Antibody variants against an Actinomycetota carrier domain-containing protein

Target sequence: MTSEAATPTALSIDEDTVLAQIAATLRELPDAGLEDAEISRETLFHDDLELESIDLVTLAGLLREQYGERVNLALFIADLELDEIIALTVGQLADYVTASLRATEES

Starting antibody Fv, heavy-chain and light-chain variable domains: VH: EVQLVQSGAEVKKPGSSVKVSCKASGGTFRNYVISWVRQAPGQGLEWMGGIRLARGRTNYAQKFQGRVTITADESTSTAYMELSSLRSEDTAVYYCARRRIARGYPPSWGQGTLVTVSS VL: NFMLTQPHSVSESPGKTVTISCTRSSGSFRRYSLYWYQQRPGSAPTTVIYRANNRPSGVPDRFSGSIDSSSNSASLTISGLKTEDEADYYCQSSDSFLSLEVFGGGTKLTVL

Predicted structure:
Amino acid sequence: MTSEAATPTALSIDEDTVLAQIAATLRELPDAGLEDAEISRETLFHDDLELESIDLVTLAGLLREQYGERVNLALFIADLELDEIIALTVGQLADYVTASLRATEES
Amino acid sequence: EVQLVQSGAEVKKPGSSVKVSCKASGGTFRNYVISWVRQAPGQGLEWMGGIRLARGRTNYAQKFQGRVTITADESTSTAYMELSSLRSEDTAVYYCARRRIARGYPPSWGQGTLVTVSS
Amino acid sequence: NFMLTQPHSVSESPGKTVTISCTRSSGSFRRYSLYWYQQRPGSAPTTVIYRANNRPSGVPDRFSGSIDSSSNSASLTISGLKTEDEADYYCQSSDSFLSLEVFGGGTKLTVL
């Protein structure tokens, strides 16, 4: 039996921390013009940030690098209709990431 | 305080082109979207197209596709709209409007540029 | 691919309330892509409502915006009308995915 008796992390997973991390990642997107953007839970990916498909691919890669395979942006949006994608907020992504990190931590 | 200052009025002949400038003061140029909107005498506002400055990506209204070109020069904080093959019905006041990406600040409007097309 | 329809004119007395409608021909209004502009004669437009129901700094709280999903229409409501509110009013909406922007035809508000 392989032991996973690693020391429990002291890191708390909270939505405000994840939101701040996602906002920082969005500000780093190349050629998006977001480096000093005001980003909140209510910020829309399409109407406010005007992200395009290439930006979403880049974001997906950056999130996977930051959070590992437990966060998969492609799966998160796979079942969304176009109207739901257009209405997607940064807060909704933060909630998904937070839930994904909490689920992995419990196992 | 952010201001958009447009180039002065122009009188043009049919078949020629006009290029209107819109210089933005204040803020980081590449964080904005510039839209171009015209208003013929006694008529309403009509969107022509816009440019996302960070990337130089343009979108044009179908009515103007092929006649309008929107460009920008970050070094001078200036956007340009060029309309070719002018006709008398292109006589209008041409406005630029600027909004900040990633949080809906209300758009700021330039003062307008009258373009008169007459033979 | 959509149109925004506004009444050509509306009028109302000082102190009263007026509502200016904006009906979208196809697709749903998106709250976050709906703007209202005021234009006085000889002047550039100014923004009075952004993202459906937000007021820019300096716009009086007697200006308000709303969306009625059942009729696919937006409304600009001005209460406590003043003579200085006499102007042309335009709604604007977009297709957020394709960055297509559309203006309504404008409504002339007369305050009598």

The site on this carrier domain-containing protein ran mainly from Pro30 to Asp55, across loops and helices rich in aspartate and glutamate, with Leu82 and Ile86 nearby. Residues are numbered sequentially along each chain, not by an antibody scheme. All structures and outcomes here were computed, and none was measured in a laboratory. Each mutant was made from and compared with the parent sequence, meaning the best design up to that point.

Heavy-chain R30D replaced a CDR-H1 arginine that formed salt bridges with target Asp31 and Glu35. Predicted binding was weaker. The mutant could not be placed reliably, plausibly because an acid now faced two other acids.

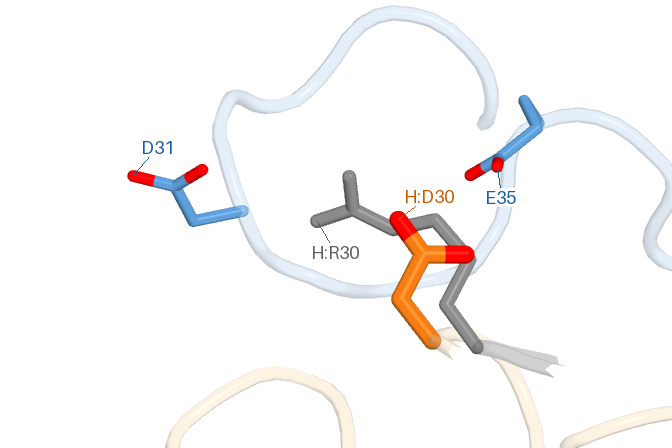
Heavy-chain R30D beside target Asp31 and Glu35, with the old side chain gray, the new one orange and target residues blue. The close-ups each come from a single predicted structure, whose polar contacts are dashed; the text counts only contacts that most of the models share.

Heavy-chain R30L changed the same arginine and came with heavy-chain A54H in CDR-H2, where alanine grazed target Asp31, Ala32 and Gly33. The pair came out behind in the prediction. No dependable arrangement emerged. Losing the positive charge could explain both results at position 30, although the histidine may have contributed here.

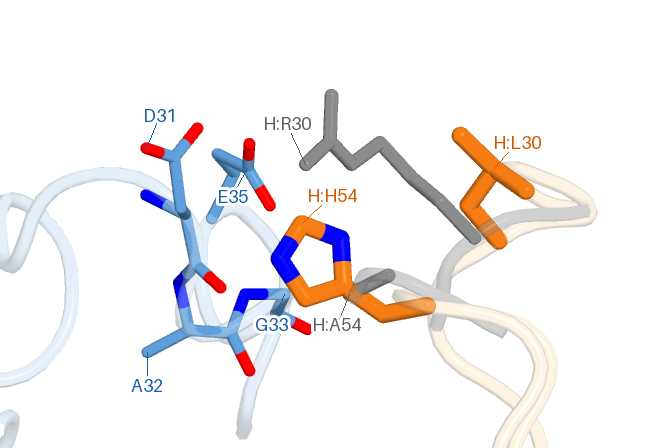
Heavy-chain R30L and A54H with target Asp31, Ala32, Gly33 and Glu35.

Heavy-chain N31H and I101K came together. The CDR-H1 asparagine had rested against target Gly33 and hydrogen-bonded to Asp36, while the CDR-H3 isoleucine only brushed the target around Leu34 and Leu49. Predicted binding was stronger, and both replacements entered the parent sequence. The histidine lay against target Gly33 and Glu35, hydrogen-bonding to the latter. The lysine bonded to the backbone of target Ala32 and contacted Leu34 and Glu50, while heavy-chain Arg52 traded its bonds to the target backbone for a salt bridge with Glu50. Extra positive charge probably suited this acidic surface, but neither replacement was tested alone.

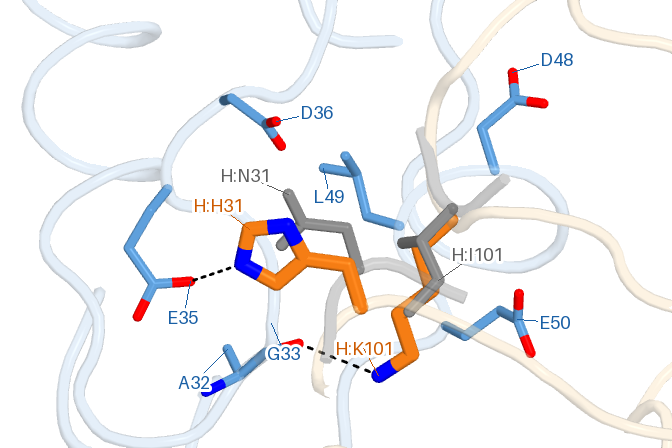
Heavy-chain N31H and I101K among target Ala32, Gly33, Glu35, Asp36 and Glu50.

In CDR-H3, heavy-chain R99S and K101H replaced an arginine paired with target Glu50 and the lysine bonded to target Ala32. The mutant fell far behind in the prediction. Its placement was uncertain, perhaps because two positive charges near Glu50 had gone at once.

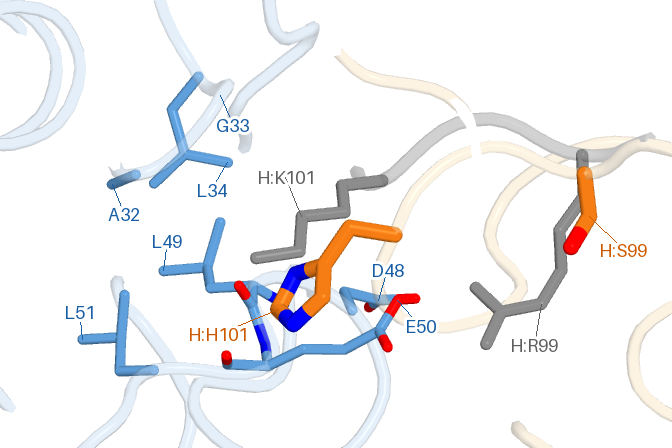
Heavy-chain R99S and K101H laid onto the parent's pose, near target Ala32, Leu34 and Glu50.

Heavy-chain R99M replaced that same partner of target Glu50, alongside light-chain L98R at a CDR-L3 position with no consistent target contact. Predicted binding was about the same, and the parent sequence stayed. Neither new side chain engaged the target steadily. The antibody shifted, bringing heavy-chain His31 and Ala54 against target Asp31, which may have offset the lost contacts.

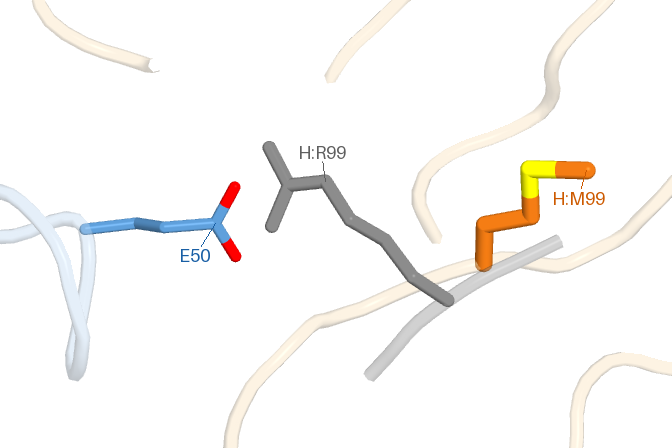
Heavy-chain R99M beside target Glu50.

Light-chain Y32R replaced a CDR-L1 tyrosine that leaned on target Leu44. It was predicted to stabilize the complex greatly and was carried forward. The arginine kept that contact, lay against target Asp47 and Asp48, formed a salt bridge with Asp48 and hydrogen-bonded to the Glu42 backbone. Its long stem and charged tip apparently served both the nonpolar and acidic parts of this patch, outweighing a lost bridge between heavy-chain Arg30 and target Asp31.

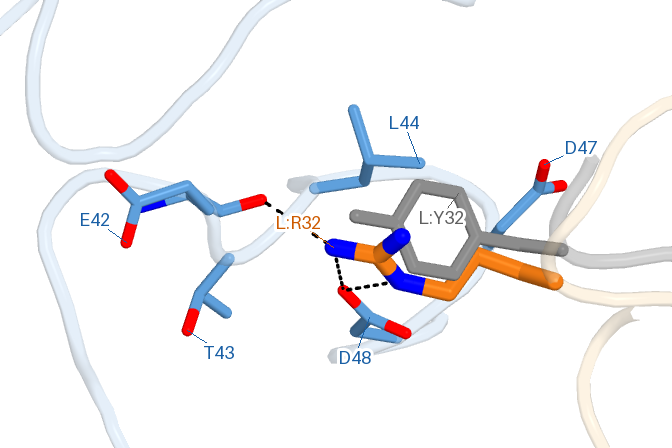
Light-chain Y32R with target Glu42, Leu44, Asp47 and Asp48.

Heavy-chain R99K exchanged the arginine bridging to target Glu50 for another positive residue. Predicted binding was weaker. Lysine found no lasting contact, suggesting that this bridge needed arginine's reach or broader tip as well as its charge.

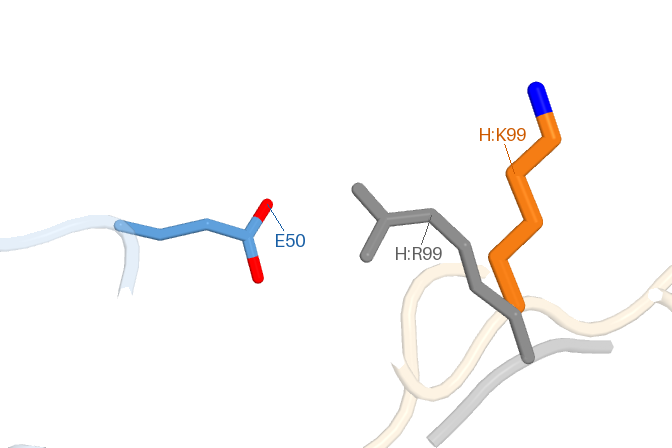
Heavy-chain R99K beside target Glu50.

Heavy-chain R55H was combined with light-chain R51K. The first arginine, in CDR-H2, had bonded to the backbone of target Pro30 and Asp31 and formed salt bridges with Glu52 and Asp55. The second, in CDR-L2, had paired with target Asp48. The mutant came out far behind in the prediction. Lysine preserved its bridge, whereas histidine, despite staying in contact and hydrogen-bonding to Asp55, lost the bridges and backbone bonds. That made the heavy-chain replacement the likelier cause, though it was not isolated.

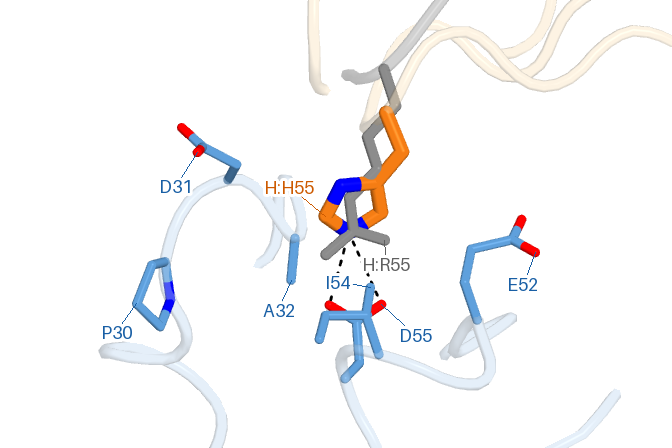
Heavy-chain R55H with target Pro30, Asp31, Glu52, Ile54 and Asp55.

Heavy-chain R99Y and R103E replaced two CDR-H3 arginines, one paired with target Glu50 and the other with target Asp36 and Glu38. Predicted binding was much weaker. No reliable complex emerged, as might follow from removing two positive charges and setting a glutamate among acids.

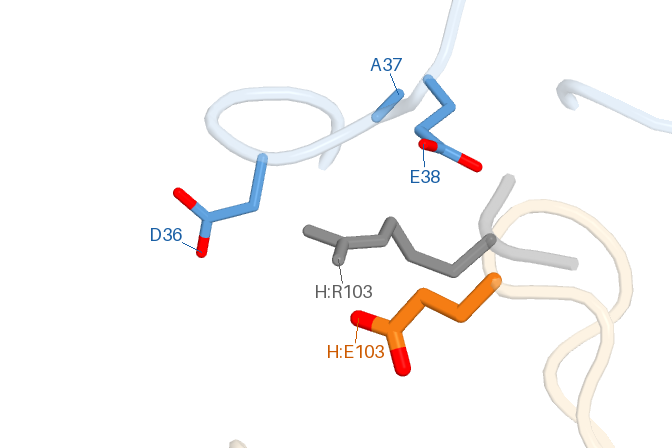
Heavy-chain R103E beside target Asp36, Ala37 and Glu38.

Heavy-chain R55N put a short, neutral side chain where arginine had reached target Glu52 and Asp55. It was predicted to destabilize the complex severely. Asparagine only skimmed target Asp31 and Glu52, and a new bridge from heavy-chain Arg52 to Glu52 apparently could not compensate.

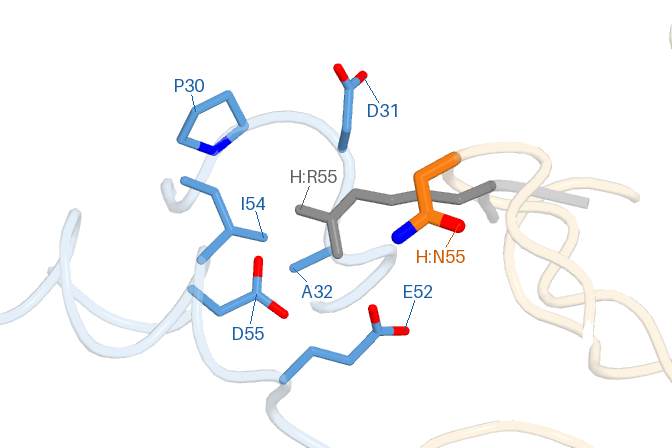
Heavy-chain R55N with target Asp31, Glu52 and Asp55.

Heavy-chain A54V enlarged the alanine at the edge of target Asp31, Ala32 and Gly33. The prediction was essentially unchanged, and the replacement was not kept. Valine settled against Ala32, but heavy-chain Arg57 and light-chain Arg30 lost some packing, so gains and losses may have cancelled.

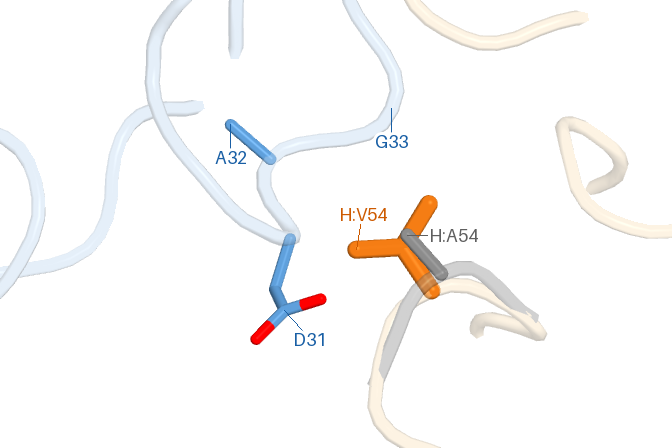
Heavy-chain A54V beside target Asp31, Ala32 and Gly33.

Heavy-chain R55Y substituted an aromatic ring for the arginine spanning target Pro30, Asp31, Glu52 and Asp55. Predicted binding was far weaker. The mutant had no well-defined placement, probably because tyrosine's hydroxyl could not reproduce a charged network of bonds.

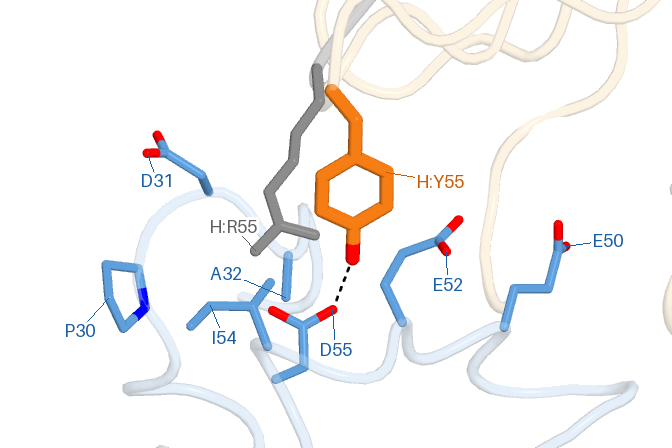
Heavy-chain R55Y with target Pro30, Asp31, Glu52 and Asp55.

Nearby in CDR-H2, heavy-chain R57Y replaced an arginine that lay along target Glu52 and formed a salt bridge with it. This mutant came out behind in the prediction. Tyrosine made only glancing contact with the glutamate, so the missing bridge was the likely cost.

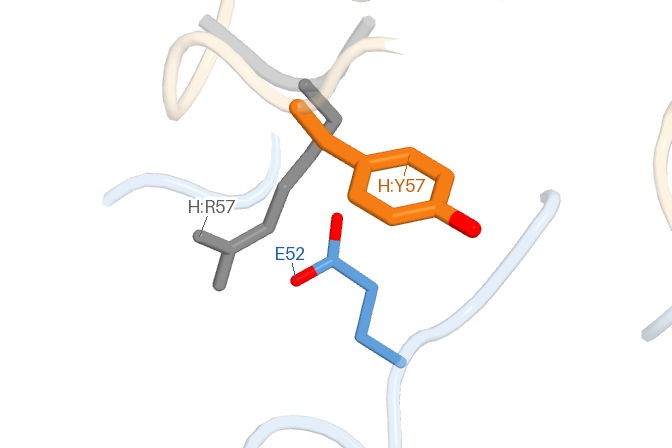
Heavy-chain R57Y beside target Glu52.

Light-chain R32H and R51L changed both arginines paired with target Asp48. Together they were predicted to destabilize the complex greatly. Histidine still touched target Glu42 and Asp48, while leucine made no persistent contact. Leaving Asp48 without either bridge probably explained the drop, though the two effects could not be separated.

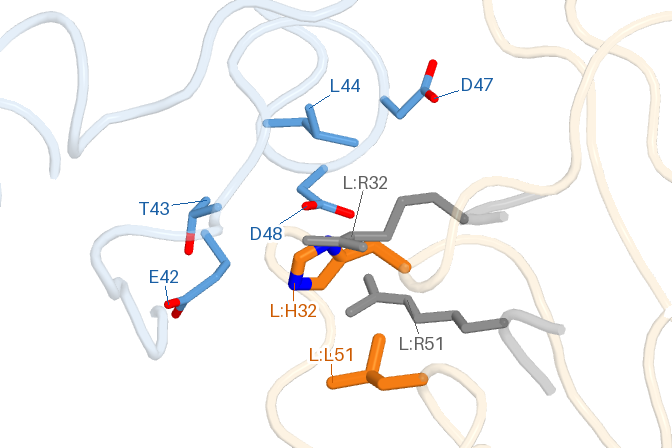
Light-chain R32H and R51L with target Glu42, Leu44, Asp47 and Asp48.

Heavy-chain R55F placed a nonpolar ring where arginine had bridged target Glu52 and Asp55. The prediction put it far behind the parent sequence. Its binding geometry was unresolved. As with histidine, asparagine and tyrosine, the likely deficit was a long, positive hydrogen-bond donor.

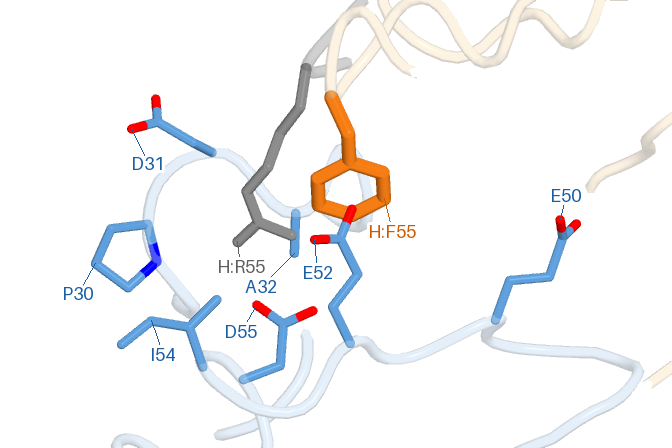
Heavy-chain R55F laid onto the parent's pose, near target Asp31, Glu52 and Asp55.

Heavy-chain A54D changed the alanine bordering target Ala32, and light-chain S96T changed a CDR-L3 serine with a backbone hydrogen bond to target His46. Predicted binding was much weaker. The aspartate contacted Ala32 but sat close to the like charge of target Glu52, while threonine lost the bond and scarcely met His46 and Asp47. Either replacement, or both, could have been responsible.

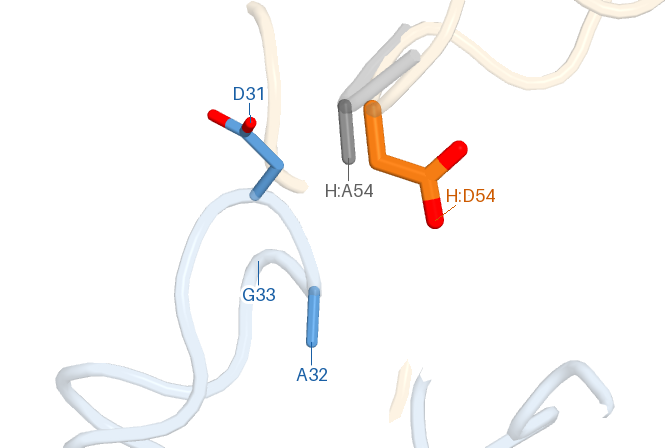
Heavy-chain A54D beside target Asp31, Ala32 and Gly33.

Heavy-chain G104A added a methyl group to a CDR-H3 glycine that made a backbone hydrogen bond with target Glu38. The mutant came out ahead in the prediction and became the parent sequence. Alanine made the same bond, so the contacts did not explain the gain. It may have stiffened the loop, since alanine allows fewer backbone shapes than glycine.

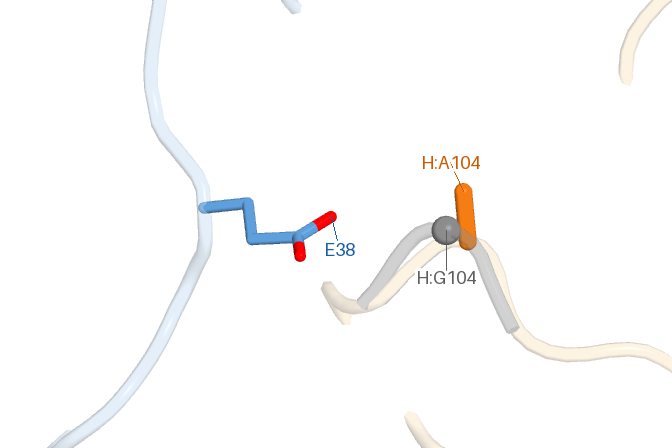
Heavy-chain G104A beside target Glu38.

The best design overall carried heavy-chain N31H, I101K and G104A with light-chain Y32R. Its interface was modelled with confidence, and its predicted binding was far stronger than that of the starting antibody.

Final sequence: VH: EVQLVQSGAEVKKPGSSVKVSCKASGGTFRHYVISWVRQAPGQGLEWMGGIRLARGRTNYAQKFQGRVTITADESTSTAYMELSSLRSEDTAVYYCARRRKARAYPPSWGQGTLVTVSS VL: NFMLTQPHSVSESPGKTVTISCTRSSGSFRRRSLYWYQQRPGSAPTTVIYRANNRPSGVPDRFSGSIDSSSNSASLTISGLKTEDEADYYCQSSDSFLSLEVFGGGTKLTVL

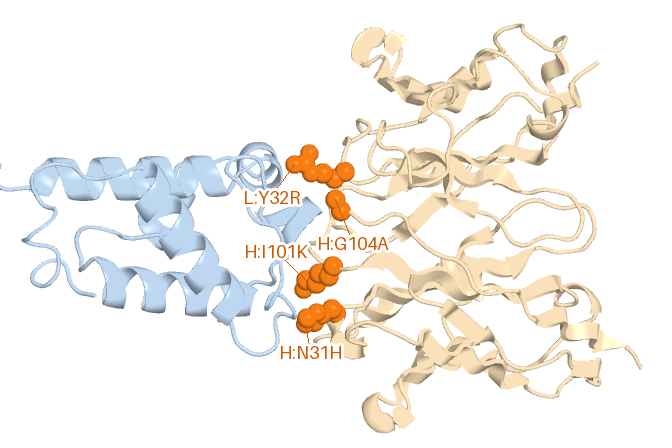
The whole final complex, with the target pale blue, the antibody pale orange and side chains that differ from the start as orange spheres.

Against this target, the predictions favored long, positive side chains that reached particular acids. The clearest cases were heavy-chain Arg55, facing target Glu52 and Asp55, and light-chain Arg32, which covered target Leu44 and shared Asp48 with light-chain Arg51. Arginine was also favored at heavy-chain positions 30 and 57, opposite target Glu35 and Glu52 respectively. Heavy-chain Arg99 did better than lysine at target Glu50, although one double mutant with a shifted pose did without it. Support for heavy-chain His31 near target Glu35, Lys101 near target Glu50 and Arg103 near target Asp36 and Glu38 came only from paired replacements.

Among the smaller residues, the predictions preferred alanine to glycine at heavy-chain position 104 and accepted alanine or valine at heavy-chain position 54. They argued against adding acids to the binding face, trading salt-bridging arginines for aromatic or short polar residues, and assuming that lysine could always stand in for arginine.